# Reshaping a nanobody against ribosomal protein bS6

Our target is the small ribosomal subunit protein bS6 from Alphaproteobacteria.

Target sequence: MPLYEHVFISRQDLSNAQAESLVEHFGSVLADNGGKVVDSEYWGLKTMAYKINKNRKGHYAFLKTDAPAPAVQEMERLMRLHDDVMRVMTIKVDEHPEGPSIQMQKREERDNRRERR

Starting nanobody, numbered sequentially rather than by an antibody scheme: DVQLVESGGGLVQPGGSLRLSCAASGRNIGFFDMGWFRQAPGKEREFVVAIDFLGETEDAVSLEGRFTISRDNAKNTVYLQINSLRPEDTAVYYCASQEIFPEEISEDPEDYDYWGQGTLVTVSS

Predicted structure:
């Protein structure tokens, strides 16, 4: 089956627990449609460059998936209809490497440099 | 990881226009913030313009809007449109990418993870 990565952004006034439950919810949608969430990461409540629907911040969630395209399309459809989800982005990838996403690794490298000053 | 290759540089006359391309390979650029920097002889590399993965752009105020970035994720390519070229725009132009951070677009070259080798733009005096 094809491999994908997804980022979705939820509105800032959710709690961290509520934002994390959305990941579980959409993982269940994918599973019900014949796909699998291989791994997920919660990236936190982050400041955005521009406001989205009057939100300056958003909860970023990252999913690695192994799913047929129709399952991804259904999950994306439901994400875009969800009142708490502001943005959905999906890319097709060739592999899911083990361990933290490259985005989290680069974030950690940047944070480590800042702490050493 | 990702390789970035710039093209489209060359010799142009003042007042002219030029479009640079940055072709990416190895990874899909959909989850990158992309930027253009330039370095004139004897000067430090400076920020020109950037576009985040959501399509929002930021440009250097000093360049007076003459530089426009765009992205075509289906072609894995980023473009720089340069208008009203001036002799002081003569520089090597670099494409750079940054893994998405849920933070504002960075103008700091040290925050960019991957770099092309550059393409030379020469504006005749």
């Amino acid at each position: 089956m094809p491999l994908y990565e997804h980022v979705f952004i939820s509105r800032q006034d959710l709690s961290n627990a509520q934002a994390e439950s959305l990941v579980e919810h959409f993982g269940s949608v994918l599973a019900d449609n014949g796909g699998k969430v291989v791994d997920s990461e919660y990236w936190g409540l982050k400041t955005m460059a521009y406001k989205i629907n009057k939100n300056r911040k958003g909860h970023y969630a990252f999913l690695k998936t192994d799913a047929p395209a129709p399952a991804v399309q259904e999950m994306e459809r439901l994400m875009r209809l969800h009142d708490d989800v502001m943005r959905v982005m999906t890319i097709k990838v060739d592999e899911h490497p083990e361990g933290p996403s490259i985005q989290m690794q680069k974030r950690e490298e940047r944070d480590n440099r800042r702490e050493r000053r | 990881d990702v390789q970035l290759v710039e093209s489209g540089g060359g010799l142009v006359q003042p007042g002219g226009s030029l479009r640079l391309s940055c072709a990416a390979s190895g990874r899909n650029i959909g989850f990158f913030d992309m930027g253009w920097f330039r370095q004139a002889p004897g000067k430090e590399r400076e920020f020109v313009v950037a576009i985040d993965f959501l399509g929002e752009t930021e440009d250097a105020v000093s360049l007076e809007g003459r530089f426009t970035i765009s992205r075509d994720n289906a072609k894995n390519t980023v473009y720089l449109q340069i208008n009203s070229l001036r002799p002081e725009d003569t520089a090597v132009y670099y494409c750079a990418s940054q893994e998405i951070f849920p933070e504002e677009i960075s103008e700091d070259p040290e925050d960019y993870d991957y770099w092309g080798q550059g393409t030379l733009v020469t504006v005749s005096s």

Every structure and every change in binding we discuss is predicted, and none is measured.

## 1. Mutant E56G, E99P, I100M

We begin with E56G, E99P and I100M, which together are predicted to improve binding. In the binder's CDR3, Pro99 gives up glutamate's hydrogen bond to target Gln103 but still rests against that helix. Met100 keeps isoleucine's contact with target Trp43 and also reaches Gln103, while in CDR2, Gly56 largely lets go of target Tyr50. Perhaps proline stiffens the loop as flexible methionine fills space, though we can't divide the credit. We carry all three forward.

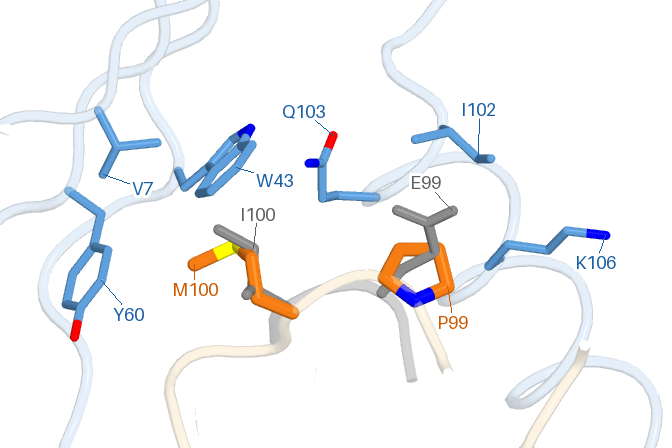
E99P and I100M, with old side chains gray, new ones orange, and target residues, including Trp43, Gln103 and Lys106, blue. Only one of the repeated predictions is pictured each time, with dashes for its possible hydrogen bonds; the description keeps to bonds found in a majority of the models.

## 2. Mutant L54M, F101A

As a variant of the best design so far, L54M with F101A is a weaker predicted binder. Binder residue 54 trades packing against target Tyr50 and Met89 for Ile9 and Arg87. Ala101 loses the ring that lay against target Arg107, gaining a backbone hydrogen bond to Lys46. Next door, binder Pro102 leaves target Lys46 and Tyr60, which may be part of the cost.

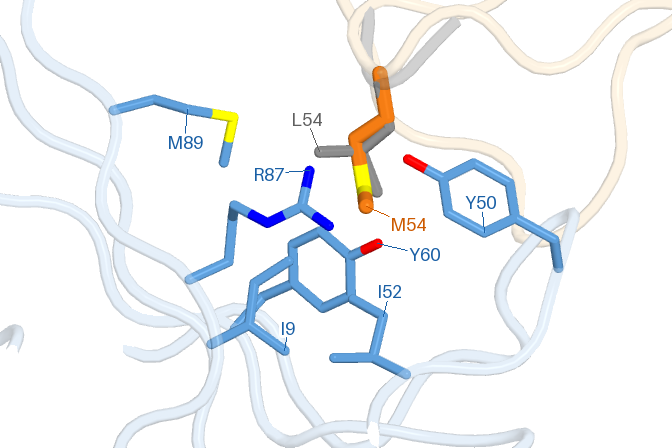
L54M among target Ile9, Tyr50, Arg87 and Met89.

## 3. Mutant P102N

The P102N variant is predicted to engage the target less strongly than the best design so far. The binder's proline sits against target Trp43, Lys46 and Tyr60, whereas asparagine only grazes Lys46 and Thr47. This single mutation suggests that a rigid, nonpolar ring suits those aromatic neighbours better than a polar amide does.

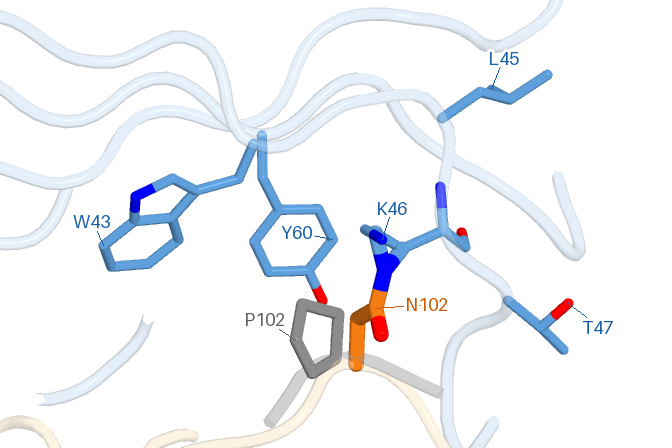
P102N beside target Trp43, Lys46, Thr47 and Tyr60.

## 4. Mutant P99W, E103W

P99W with E103W is expected to impair binding severely. Binder residue 103, previously peripheral, now lies against target Trp43, Lys46 and the helix around Met104. Trp99 leaves target Gln103 and Lys106 and reaches Ile91. The whole nanobody shifts, and its CDR1 loses contacts with the target's sheet. So bulky rings can gain local contact, apparently at the expense of the overall fit.

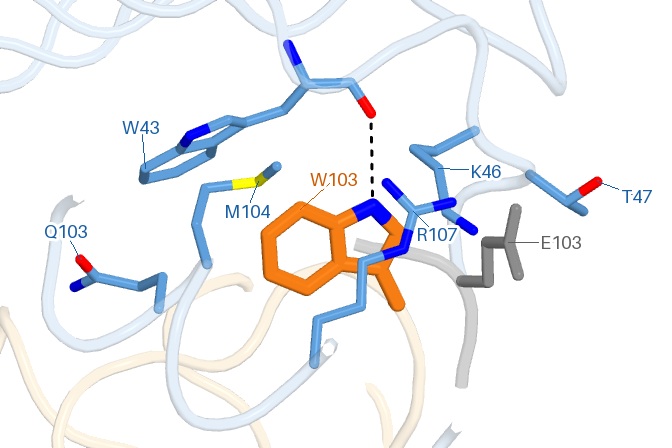
E103W with target Trp43, Lys46, Met104 and Arg107.

## 5. Mutant F101E

Built on the best design so far, F101E is a stronger predicted binder. The phenylalanine lay against target Arg107, while glutamate only brushes Arg107 and Arg110. Why might less contact help? A negative charge plausibly suits these arginines even at a distance. Binder Glu104 also gains a salt bridge to target Arg110, and binder Phe32 and Met100 reach target Ile102 and Val7, respectively. We keep F101E.

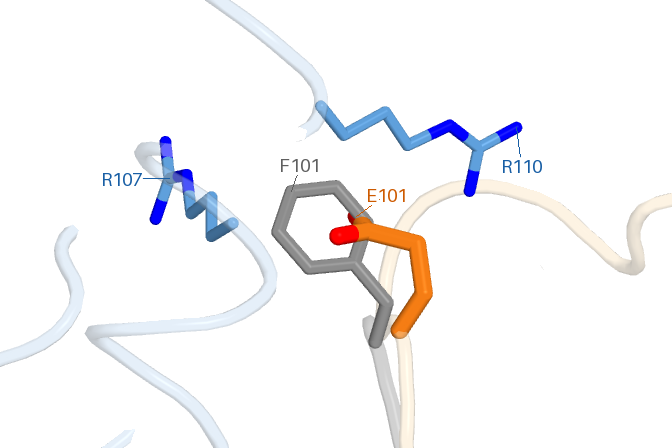
F101E near target Arg107 and Arg110.

## 6. Mutant N28Y, F32W, P102L

The N28Y, F32W, P102L variant is modelled as engaging the target far less strongly than the best design so far. Binder Tyr28 adds a hydrogen bond to target Glu5, but Trp32 loses phenylalanine's hold on target Ile102. Leu102 exchanges target Tyr60 for Trp43 and Arg107. Losing proline may again matter, although any of the three could contribute.

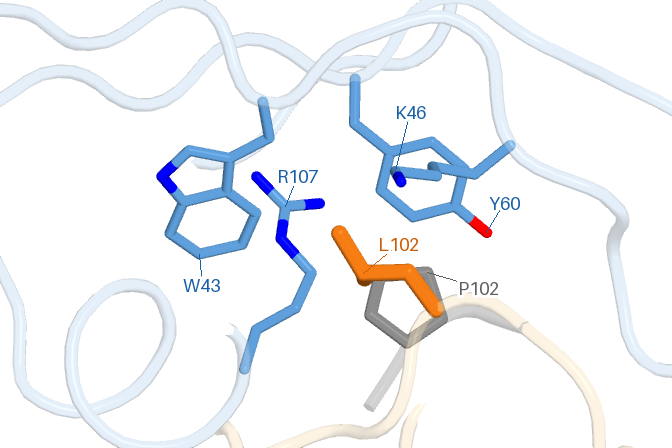
P102L amid target Trp43, Lys46, Tyr60 and Arg107.

## 7. Mutant N28R, E103Q

N28R with E103Q is predicted to weaken binding a great deal. Binder residue 28 slides from target Ile91 to Val93, and residue 103, now neutral, leaves target Lys46. Binder Glu104 loses its salt bridges too. Both mutations make the nanobody more positive, which may sit badly with a site rich in lysine and arginine.

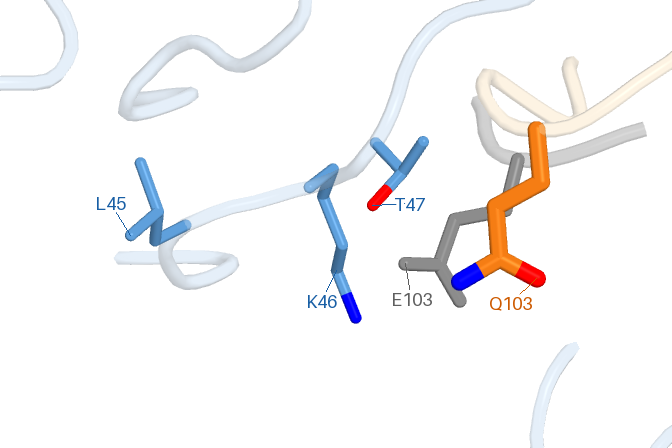
E103Q next to target Leu45, Lys46 and Thr47.

## 8. Mutant F31Y

Compared with the best design so far, F31Y is a much weaker predicted binder. Binder Phe31 nestles into a largely hydrophobic patch that includes target Val7, Phe62, Met89 and Ile91. With tyrosine, the nanobody can't be placed reliably, so we have no new contacts to read. One added hydroxyl makes the difference, perhaps because it is crowded or buried without a hydrogen-bond partner.

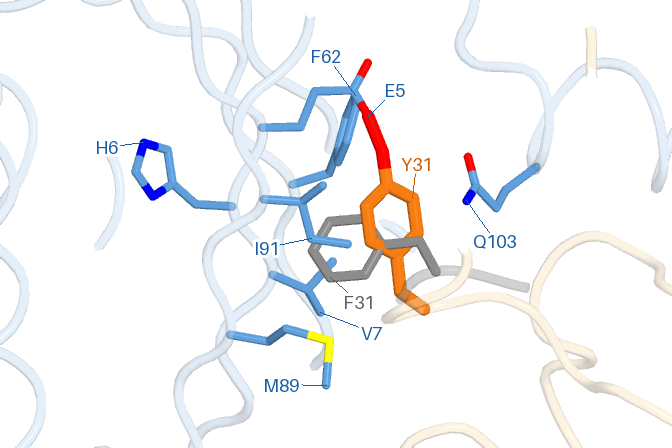
F31Y with target Val7, Phe62, Met89 and Ile91.

## 9. Mutant F53L, E103D

The F53L, E103D variant is expected to hold the target less tightly than the best design so far does. Binder Leu53 retains phenylalanine's contacts with target Tyr60 and Met89 and adds Val7. The shorter Asp103 leaves target Lys46 to hydrogen-bond with Thr47. Notice that binder Pro102 again comes away from target Lys46 and Tyr60, a possible source of the loss.

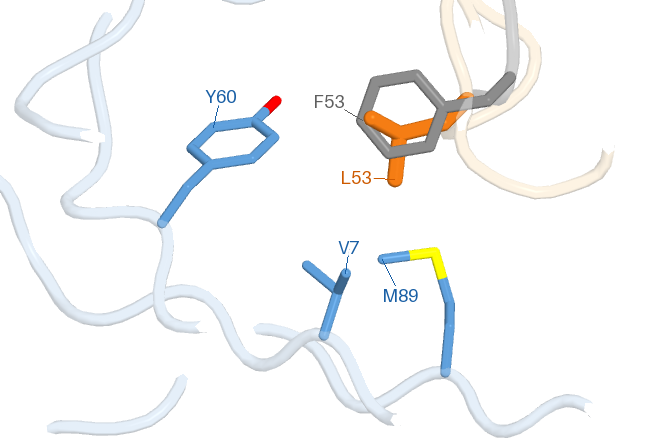
F53L alongside target Val7, Tyr60 and Met89.

## 10. Mutant L54W, G55L, G56D

Together, L54W, G55L and G56D are predicted to impair binding sharply. In CDR2, Trp54 spreads beyond target Met89 to Ile9, Arg87 and Val88. Both glycines used to skim target Tyr50; now Asp56 presses against it and Leu55 finds no lasting partner. Binder Phe53 loses target Tyr60, suggesting that the bulkier, less pliable loop disturbs neighbouring contacts.

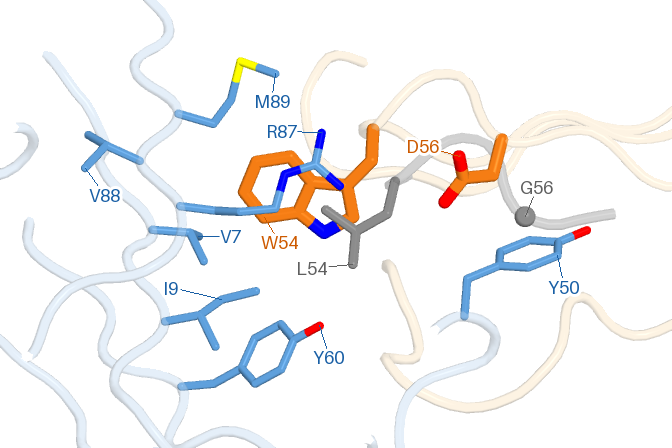
L54W and G56D with target Ile9, Tyr50, Arg87 and Met89.

## 11. Mutant F31Y, P99L, Y112N

As a variant of the best design so far, F31Y with P99L and Y112N is a far weaker predicted binder. Beforehand, binder Phe31 covers the target's sheet, Pro99 meets its helix, and Tyr112 just reaches target Lys106. Afterwards, no dependable arrangement emerges. F31Y did that alone, so we learn little about the other two mutations.

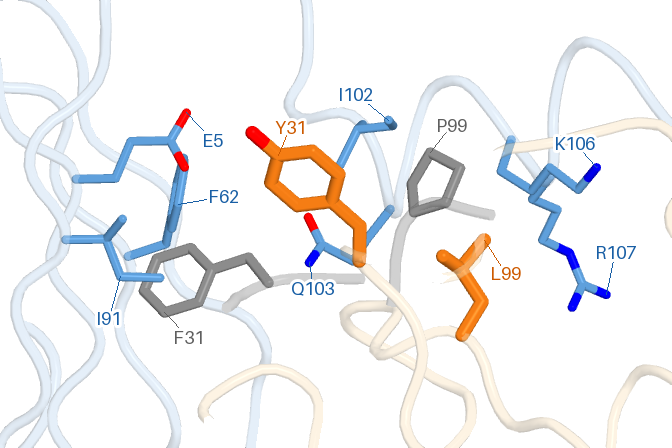
F31Y and P99L with target Phe62, Ile91, Ile102 and Lys106.

## 12. Mutant P99L, P102S, E110D

The P99L, P102S, E110D variant is computed to engage the target far less strongly than the best design so far. It gives up binder Pro99, against the target's helix, and Pro102, against target Lys46 and Tyr60; binder Glu110 made only glancing contact. The new complex is too uncertain to interpret, but removing both prolines could loosen CDR3.

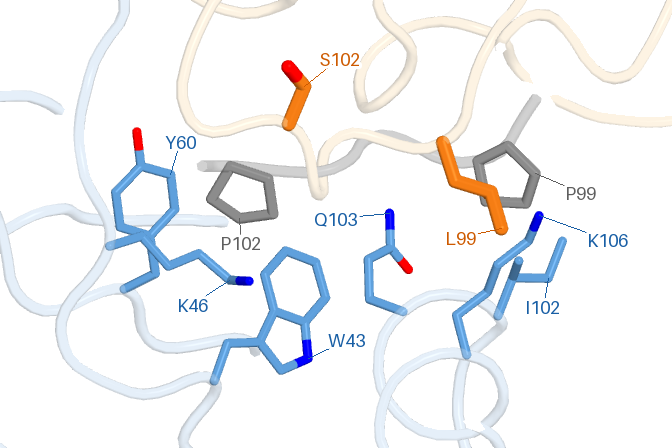
P99L and P102S with target Lys46, Tyr60, Ile102 and Gln103.

## 13. Mutant R27I, E104W, D113Y

R27I, E104W and D113Y together are expected to do major harm to binding. Binder Arg27 was marginal, but Glu104 formed salt bridges with target Arg110 and Arg114, and binder Asp113 with target Lys106. We can't trust the mutant's geometry. Replacing two acids with large aromatics may cost both attraction and fit along this basic helix.

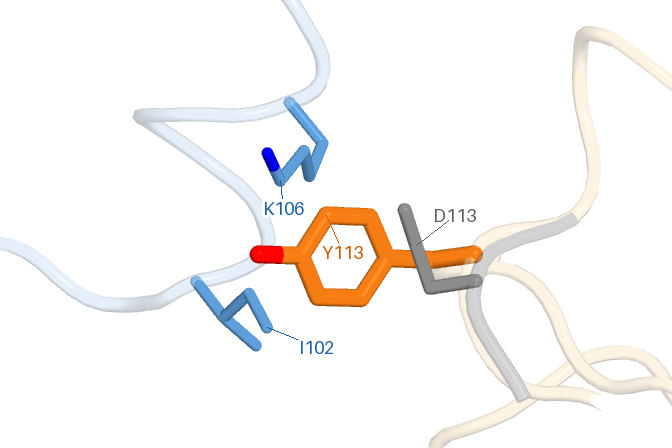
D113Y with target Ile102 and Lys106.

## 14. Mutant P99E, M100L, P102V

Set against the best design so far, P99E with M100L and P102V is a much poorer predicted binder. Both CDR3 prolines go again, along with the methionine that spanned target Val7, Trp43, Tyr60 and Gln103. No reliable placement is available to explain the result, though a loss of loop shape would fit.

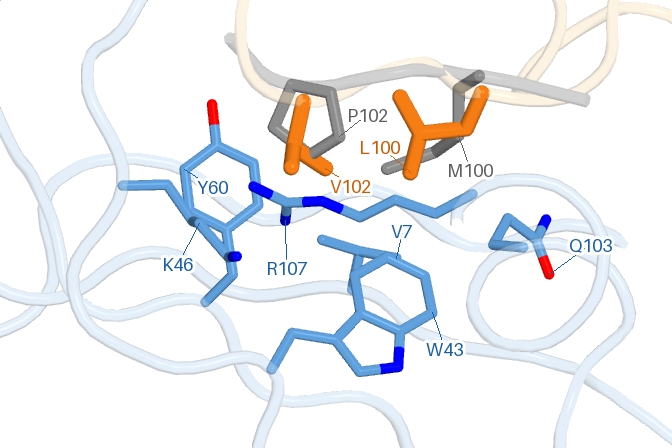
P102V and M100L with target Val7, Trp43, Lys46 and Tyr60.

## 15. Mutant F53L, L54I, G56A

The F53L, L54I, G56A variant is predicted to engage the target much less strongly than the best design so far. Binder Ile54 and Ala56 settle against target Tyr50, while Leu53 trades target Tyr60 for Val7. Over in CDR3, Met100 loses target Val7 and Gln103. These mutations look conservative, yet their effects seem to spread between loops.

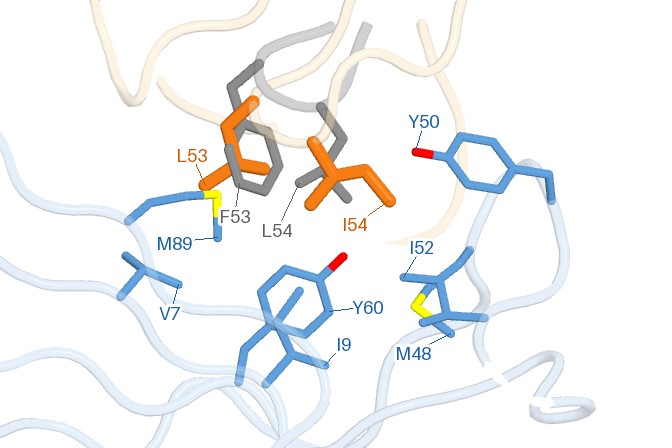
L54I and F53L among target Val7, Tyr50, Tyr60 and Met89.

## 16. Mutant F31L, E104I

F31L with E104I is predicted to improve binding. Binder Leu31 keeps target Glu5, Val7, Met89 and Ile91, though it no longer reaches His6, Phe62 or Thr90. Ile104 gives up glutamate's salt bridges and only brushes target Ala49. Those losses don't explain a gain, but binder Phe53 now meets target Val7 and binder Ile105 meets target Tyr50, so the loops may seat better. We keep both mutations.

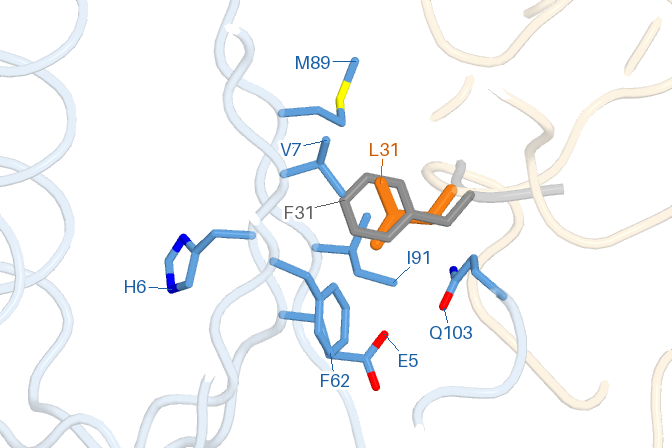
F31L with target Glu5, Val7, Phe62, Met89 and Ile91.

## 17. Mutant F53L, Y112G, D113K

As a variant of the best design so far, F53L with Y112G and D113K is a far weaker predicted binder. Binder Phe53 lay against target Val7, Tyr60 and Met89, and binder Asp113 paired with target Lys106, which binder Tyr112 only skimmed. The new placement is unreliable. Reversing the charge could repel that lysine, but the two lost rings may matter as well.

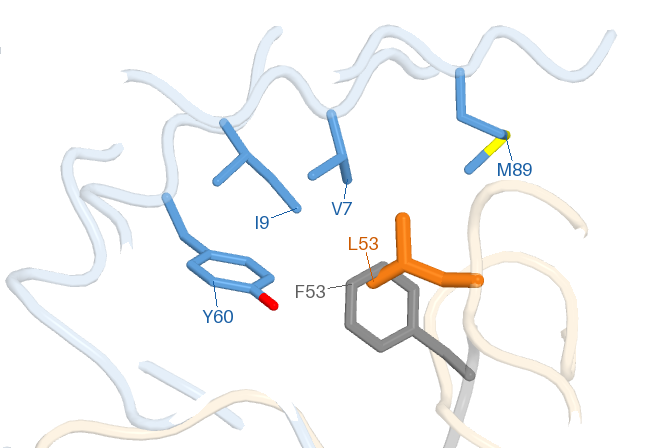
F53L with target Val7, Ile9, Tyr60 and Met89.

## What this target wants

Our best design overall is mutant 16, which carries F31L, E56G, E99P, I100M, F101E and E104I. It is predicted to bind far better than the starting nanobody, with a confidently modelled interface.

Final sequence: DVQLVESGGGLVQPGGSLRLSCAASGRNIGLFDMGWFRQAPGKEREFVVAIDFLGGTEDAVSLEGRFTISRDNAKNTVYLQINSLRPEDTAVYYCASQPMEPEIISEDPEDYDYWGQGTLVTVSS

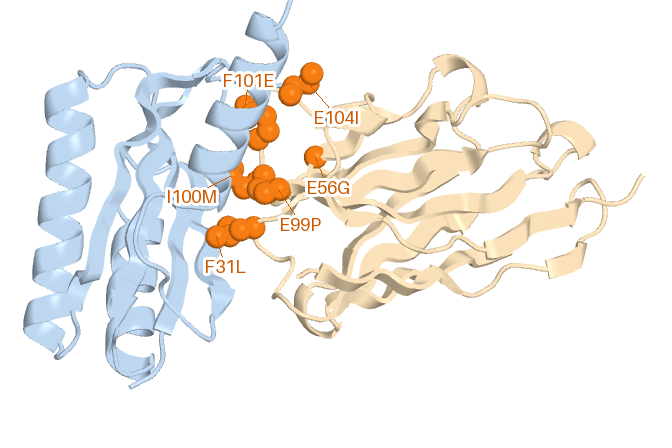
The whole final complex, with the target pale blue, the binder pale orange, and side chains that differ from the start as orange spheres.

So what do the predictions favor? First, nonpolar side chains on the target's sheet, around Val7, Tyr60, Met89 and Ile91. That means leucine or phenylalanine at binder position 31, supported by Phe53 and Leu54. Every mutant with leucine at 53 fares worse, though always alongside other mutations. Nearby, binder Asp52 and the Gly56 backbone hydrogen-bond to target Tyr50.

Second, they favor a CDR3 with Pro99 against the target's helix, Met100 reaching target Trp43, and Pro102 against target Lys46 and Tyr60. Of these, only Pro102 is tested on its own.

Third, they favor acids facing the basic helix: binder Glu101, Asp111 and Asp113 end up paired with target Arg110, Arg113 and Lys106, respectively. Not every salt bridge is needed, since binder Glu104 can go.

Finally, the predictions argue against tyrosine at binder position 31 and against replacing Pro102. From combined mutations, they also caution against extra positive charge and against crowding the loops with tryptophan, however much local contact it makes.